The starting design is a nanobody that lies across helices, strands and loops of its target, a transcriptional repressor from Mesorhizobium sp. VK22E.

Target sequence: MIFRPTDEKPSSCSQKLTRNQRLVLEAIEQATRPIGAYDILKKLHSLGLRSPIQVYRATEKLIAYGTIHRVEKLNAFVPCSHLHPQGRHLTVLAVCDCCGKVMELHDGAMEKEINQLAGRANLTVTDSTLEVNVLCADCAGR

Starting design: QVQLVESGGGLVQPGRSLRLSCAASGYTISGKSMAWYRQAPGKQRELVASIGRFNTTQYADSVKGRFTISRDNGKNTVYLQMNSLKPEDTAVYYCNVLFTAYWGQGTQVTVSS

Predicted structure:
């Protein structure tokens, strides 16, 4: 992850991704739904990614760069929307129990409360992610 | 605050073209996955097209070959070129930051003779 700054957009997509990292990121973006490592490998097999370890290494780095989120409930990945500069933000991942759609949410008030909670314990929040099980509007309206 | 504003909808005859625009403010689309959805009366909202940070695109089968999604990061705008329009393309078209709750208000496209 770029630690700077400026208006050069921290998520600048041209930052130093290896070929495998770029291919994995593109596969995650093209899926338009959460996609797991097995399906990523399947999509990229013809492009030379033959081993699950190659996918795991790439996703590990992409998570560290803040370009994707792991969705623990689905054992899958989504692109990060980068709604805020890194650091003091809370990422909320709403996961629909019915259809598996994922939505990234942000709320400054919740973020402030989490920072205050950590501060009372003499901790500084560097990043936070919350998964919430939901029923999406499409599924609720069926 | 994040705003997405669609424009370019209208009433057209079958076989004609329209170009939709989605201008974003309060959110930088460079490096992001953007999408167009549509919702016809009485139907669920469906994904039409998406574009990733490397301009890799995906399309619903029903529009493949007729619609083209593109972006201009300098103008912070996403486009949907809709060619060979059919009556079944009639819907409200929405711009979305993929995987977020950020939606435009929609623009109506009506294809009828």
């Amino acid at each position: 992850m770029i630690f700077r700054p400026t208006d050069e957009k921290p998520s600048s997509c041209s930052q130093k991704l290896t070929r495998n990292q770029r291919l994995v990121l593109e596969a995650i973006e093209q899926a338009t739904r959460p996609i797991g490592a097995y399906d990523i490998l399947k999509k990229l097999h013809s492009l030379g990614l033959r081993s699950p370890i190659q996918v795991y290494r790439a996703t590990e780095k992409l998570i560290a760069y803040g370009t994707i989120h792991r969705v623990e409930k689905l054992n899958a990945f989504v692109p990060c929307s980068h709604l805020h500069p890194q650091g003091r933000h809370l990422t909320v991942l709403a996961v629909c129990d019915c259809c598996g759609k994922v939505m990234e949410l942000h709320d400054g008030a919740m973020e402030k409360e989490i920072n205050q909670l950590a501060g009372r314990a003499n901790l500084t929040v560097t990043d936070s992610t919350l998964e919430v099980n939901v029923l999406c509007a499409d599924c609720a309206g069926r | 605050q994040v705003q997405l504003v669609e424009s370019g909808g209208g009433l057209v005859q079958p076989g004609r073209s329209l170009r939709l625009s989605c201008a974003a403010s309060g959110y930088t689309i460079s490096g992001k996955s953007m999408a167009w959805y549509r919702q016809a009366p009485g139907k669920q909202r469906e994904l039409v097209a998406s574009i990733g940070r490397f301009n890799t695109t995906q399309y619903a089968d029903s529009v493949k070959g007729r619609f083209t999604i593109s972006r201009d990061n300098g103008k912070n705008t996403v486009y949907l070129q809709m060619n060979s329009l059919k009556p079944e393309d009639t819907a409200v078209y929405y711009c979305n930051v993929l995987f977020t709750a950020y939606w435009g208000q929609g623009t109506q496209v009506t294809v009828s003779s």

Numbering runs sequentially along each chain, without an antibody scheme, and residues belong to the binder unless called the target's. CDR1 meets the target's S81–L83 loop, CDR2 lies along the helix spanning target R22 to Q30, and CDR3 reaches strands around target V78 and E104. All structures and outcomes here are computed predictions, untested by experiment.

The first trial combines K32R and F99W. K32, in CDR1, touches target S81 and H82. F99, in CDR3, rests among target T32, R33, V78, P79 and V102, with a backbone hydrogen bond to target E104. Modelled in complex, the variant is seemingly a weaker binder. R32 hydrogen-bonds to the backbone of target S81 and H82, and W99 adds target P34, but L98 loses target T32. The larger ring may displace its neighbour, though either replacement could be responsible.

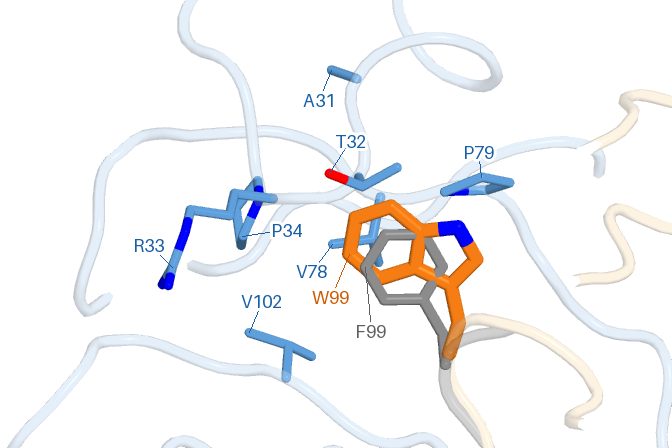
F99W near target T32, P34 and P79, with the old side chain gray, the new one orange and target residues blue. Here and below, any dashes link polar atoms that lie close in one sampled model; only those that persist from model to model count as bonds in the text.

Next come S33R in CDR1 and G52N in CDR2. Both old residues graze target E29, and S33 also brushes target P79. With both present, the hold is predicted to loosen. R33 forms a salt bridge with target E29 and N52 settles against the same glutamate, but R53 loses its backbone hydrogen bond there. Crowding may cancel the benefit.

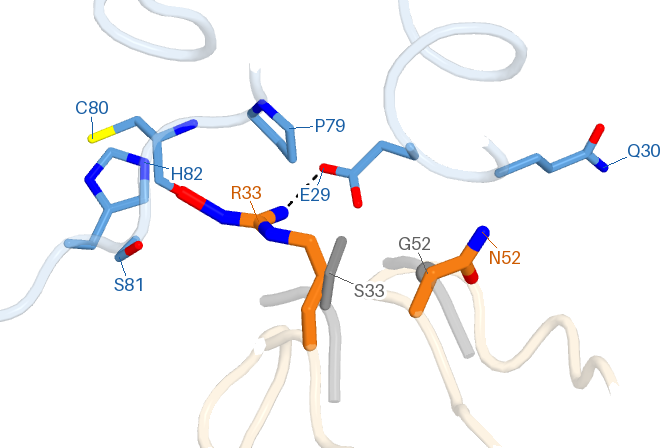
S33R and G52N near target E29, P79 and C80.

A101Y replaces a CDR3 alanine that touches target M103. With it in place, the target is predicted to be engaged about as well as by the running best. Tyrosine also reaches target L105, but that extra contact is evidently not enough to matter.

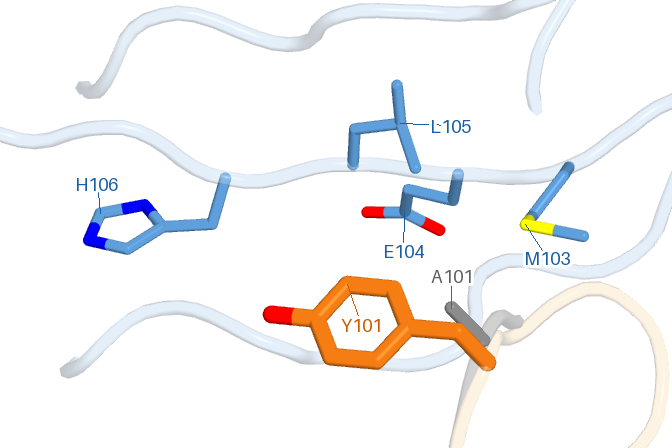
A101Y beside target M103 and L105.

G31Y, at a CDR1 glycine with no lasting target contact, is paired with F99W, at the ring beside target V78 and P79. The variant is expected to roughly keep the affinity of the running best. Y31 finds target K9 and the binder shifts: W99 gives up the bond to target E104 and bonds to the backbone of target E29 and A31. CDR2 gains hydrogen bonds while Y27 loses one, suggesting an even trade.

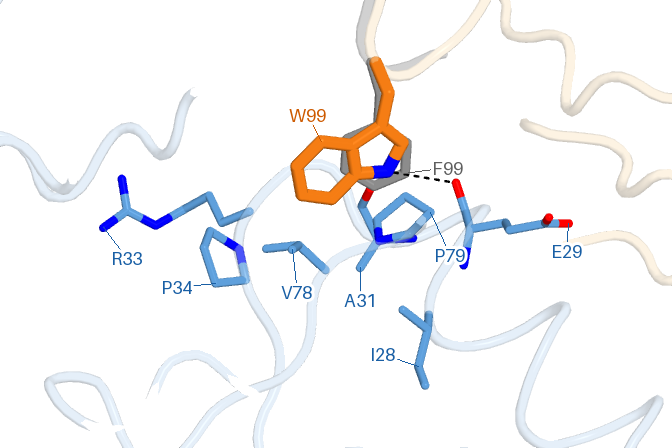
F99W near target E29, A31 and P79, with the old binder laid onto the new pose.

The fifth trial joins G52D and T100F. G52 skims target E29, while T100, in CDR3, skims target S81, L83, M103 and E104. As modelled, this is a far weaker binder, and it cannot be placed reliably on the target. Aspartate might repel target E29, or phenylalanine might not fit; the two cannot be separated.

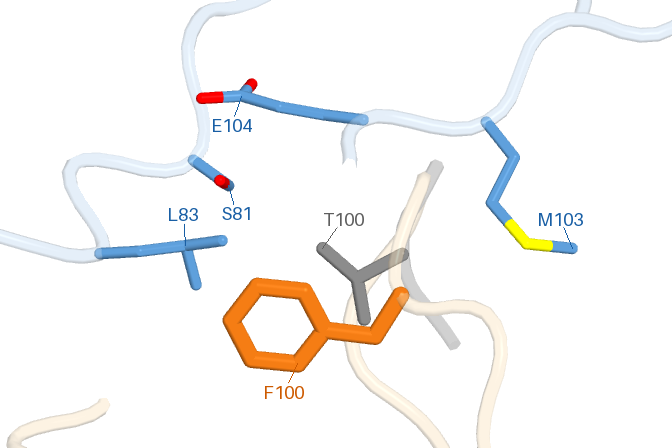
T100F near target S81, L83, M103 and E104, with the variant laid onto the earlier design's pose.

Q58H changes a CDR2 glutamine resting against target Q30, and F99W again enlarges the ring beside target P79. The binder's grip is computed to slacken. H58 leaves target Q30 and only grazes target T32. W99 exchanges target V102 for P34, and L98 again loses target T32. Either side of the interface could account for the decline.

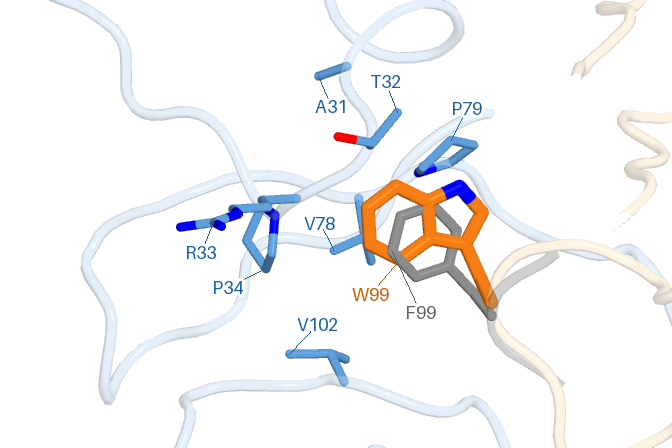
F99W among target T32, P34, V78 and P79.

S33I alters the serine near target E29 and P79, while F54L alters a CDR2 ring lying against target R22, L25 and E26. Predicted engagement of the target matches that of the running best. I33 makes fuller contact with both its neighbours, L54 retains only target R22, and T56 and Q58 gain hydrogen bonds. Gains and losses may balance, and the starting design remains the running best.

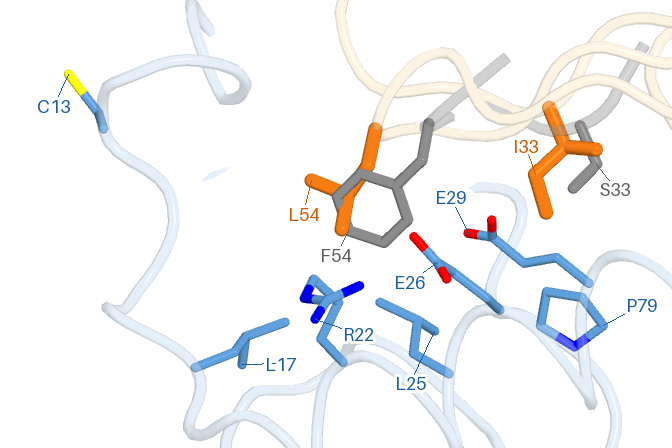
F54L and S33I near target R22, L25, E29 and P79.

R53S removes a CDR2 arginine that touches target L25 and T67 and forms a salt bridge with target E29. It comes with A101P, beside target M103. The variant is expected to gain affinity and becomes the running best. S53 hydrogen-bonds to target E29 through both side chain and backbone, while T56 and Q58 gain bonds to target E26 and Q30. P101 adds target L105. Serine may let CDR2 seat more closely, and proline may stiffen CDR3, but neither is tested alone.

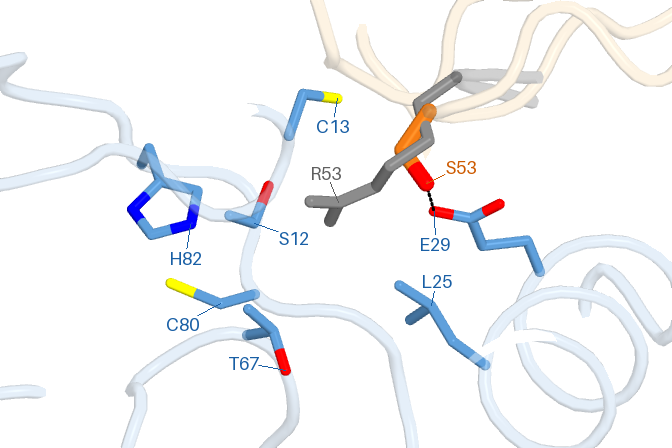
R53S near target L25, E29 and T67.

On this new background, F99W is tried by itself, with F99 still between target T32, V78 and V102. The modelled variant appears to bind more weakly. W99 gains target P34 but loses target T32 and V102, and framework residue L47 also leaves target T32. The site seems to suit the smaller ring better.

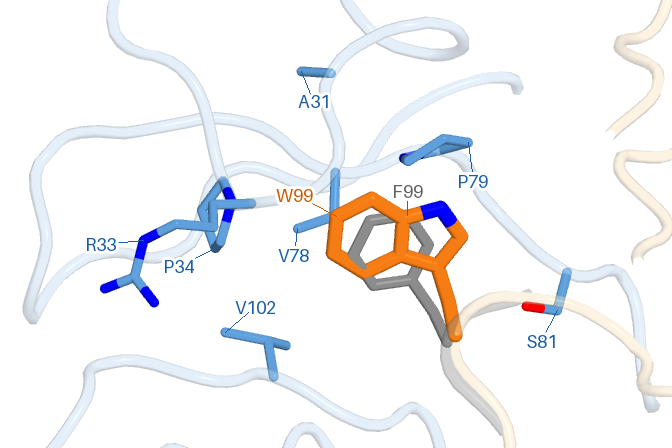
F99W among target R33, P34, V78 and P79.

Q58N shortens a side chain now hydrogen-bonded to the backbone of target Q30, and V97S changes a CDR3 valine that brushes target S81. The hold is predicted to stay about the same. N58 loses the bond, S97 has no lasting target contact, and Y27 loses some contact as K32 regains target S81. The Q58 bond therefore looks dispensable here.

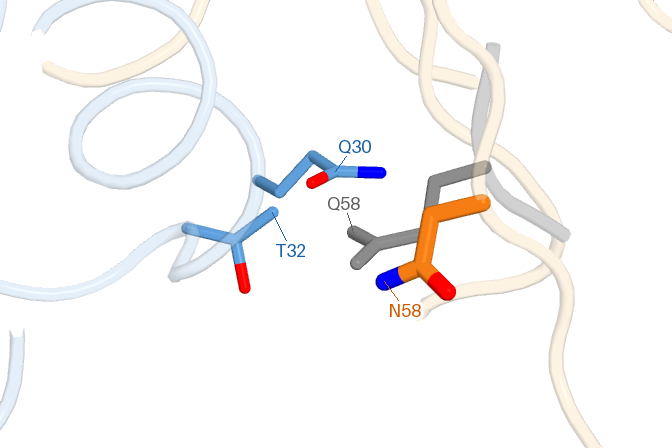
Q58N near target Q30 and T32.

F54D replaces the ring that now lies against target L17, R22 and L25. The target is predicted to be engaged far worse than by the running best, and no dependable binding arrangement emerges. A short, charged side chain probably cannot cover the two leucines, and may be repelled by target E26 and E29.

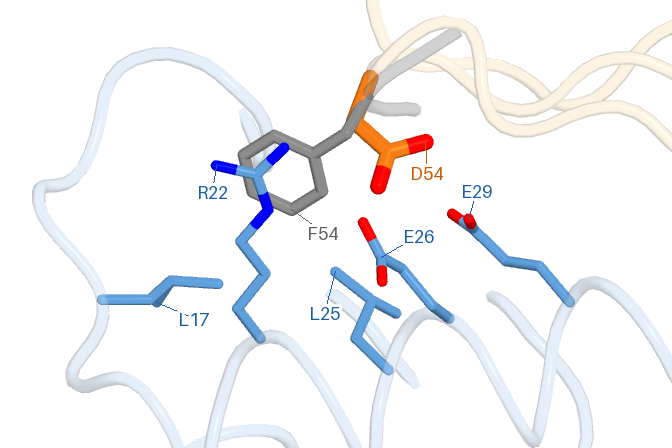
F54D near target L17, R22, L25 and E26, with the variant laid onto the earlier design's pose.

S33N, at the edge of target E29 and P79, accompanies F99W, on another side of that proline. The variant is expected to retain roughly the running best's affinity. N33 leans on target E29, and W99 trades target T32 for P34 while keeping V102. Asparagine may offset the cost of tryptophan, although the contacts do not show how.

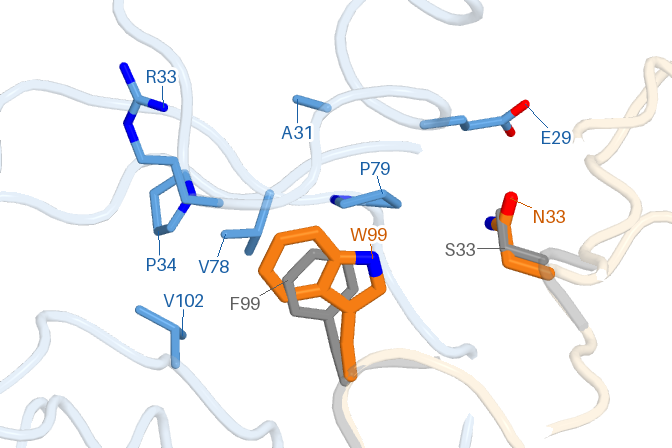
F99W and S33N near target E29, P34, P79 and V102.

G31T changes a glycine that now grazes target C13, and F54W enlarges the ring over target L17, R22 and L25. In the model, this variant is a far weaker binder. T31 meets target P10, while W54 keeps only target L17. Tryptophan may be too bulky to lie along the helix, though losing glycine's flexibility could also contribute.

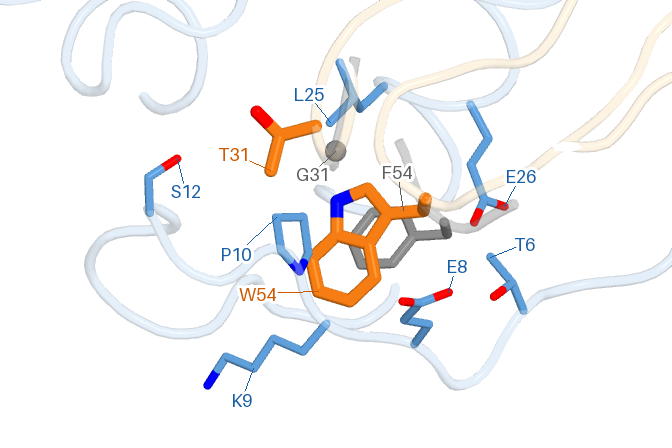
F54W and G31T near target P10, L25 and E26.

S33V alone replaces the serine that just reaches target E29 and P79. The hold is predicted to tighten, and the variant becomes the running best. V33 sits against both residues, although T56 loses target Q30. A compact, branched hydrophobic side chain plausibly fills the gap between the proline ring and the glutamate's carbons. Isoleucine made similar contacts without a net gain, but came with another replacement.

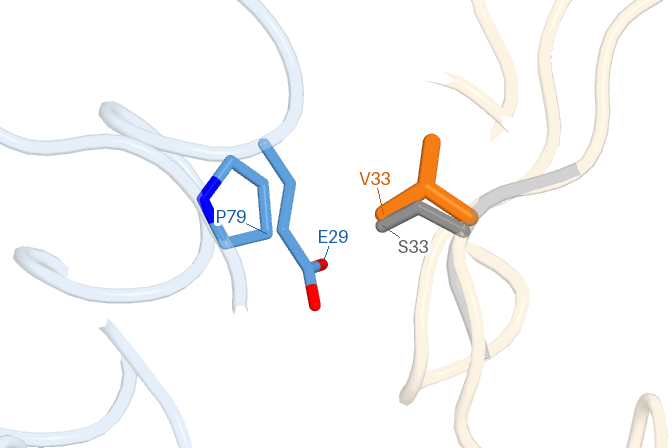
S33V beside target E29 and P79.

F54L is now paired with T57S. In this background F54 touches target L17, R22 and E26, while T57, also in CDR2, grazes target Q30. Predicted engagement is better than by the running best, and both replacements are carried forward. L54 contacts target L17, R22 and L25, T56 settles against target E26, and S57 remains peripheral. Leucine may fit this patch more snugly, but its earlier neutral pairing suggests that context matters, and T57S may contribute.

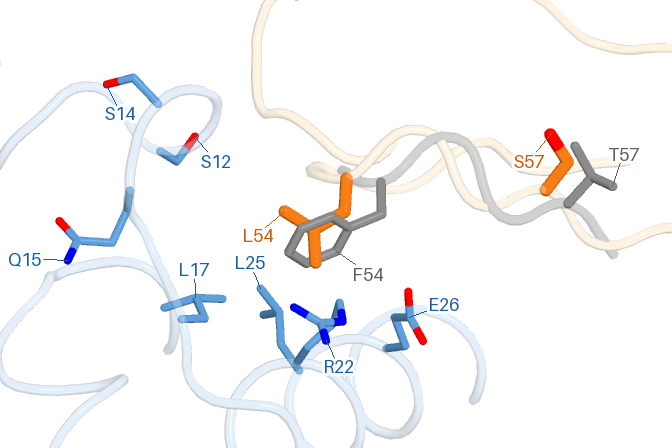
F54L and T57S near target L17, R22, L25 and E26.

F99W is then made alone on the updated design, where F99 touches target T32, R33, V78 and P79. The variant is expected to lose affinity. W99 keeps all these partners and adds target P34 and V102, yet L98 loses target T32. A broader footprint for one residue apparently need not improve the overall fit.

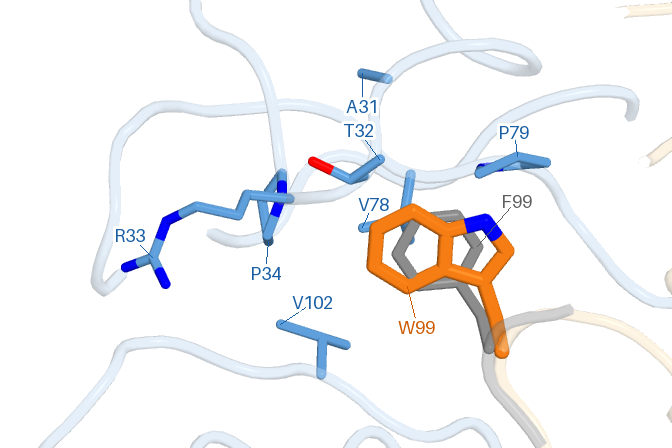
F99W among target T32, P34, P79 and V102.

Y27K replaces a CDR1 tyrosine that rests against target S81 and hydrogen-bonds to its backbone. With it, L54V shortens the leucine over target L17, R22 and L25. The modelled variant is seemingly a weaker binder. K27 loses the bond and only skims target L83, H84 and P85, while V54 leaves its patch for target E26. Either loss could explain the result.

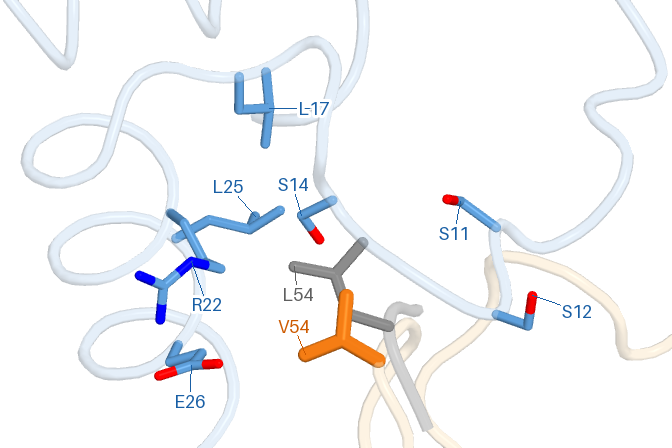
L54V near target L17, R22, L25 and E26.

The best design overall carries S33V, R53S, F54L, T57S and A101P. It is predicted to bind far better than the starting design, with a confidently modelled interface.

Final design: QVQLVESGGGLVQPGRSLRLSCAASGYTISGKVMAWYRQAPGKQRELVASIGSLNTSQYADSVKGRFTISRDNGKNTVYLQMNSLKPEDTAVYYCNVLFTPYWGQGTQVTVSS

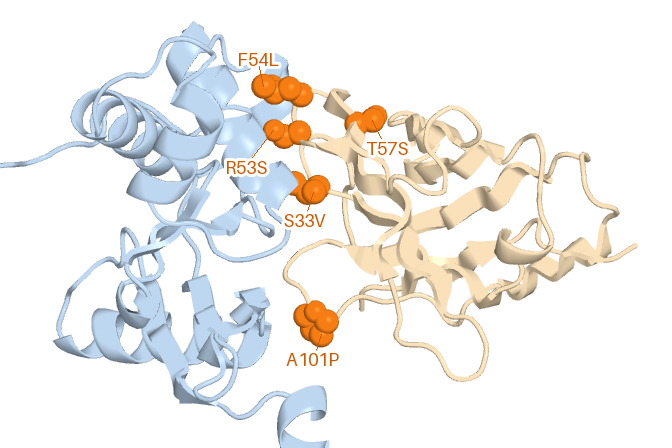
The final complex, with the target pale blue, the binder pale orange and side chains that differ from the start as orange spheres.

The predictions favor closely fitting side chains of moderate size against this target. Phenylalanine suits position 99, against target V78 and P79 with its backbone bonded to target E104. Valine suits position 33, between target E29 and P79, and position 54 wants a hydrophobe, leucine or phenylalanine, over target L17, R22 and L25. Serine at 53, bonded to target E29, and proline at 101, against target M103 and L105, are favored as a pair. Y27 at target S81 and T56 at target E26 supply hydrogen bonds that look worth keeping.

The clearest things to avoid are aspartate at 54 and tryptophan at 99, which never improves a prediction. Tryptophan or valine at 54 and larger residues at 52 are also suspect, though tried only alongside other replacements. An added salt bridge or extra contact does not by itself promise stronger predicted binding.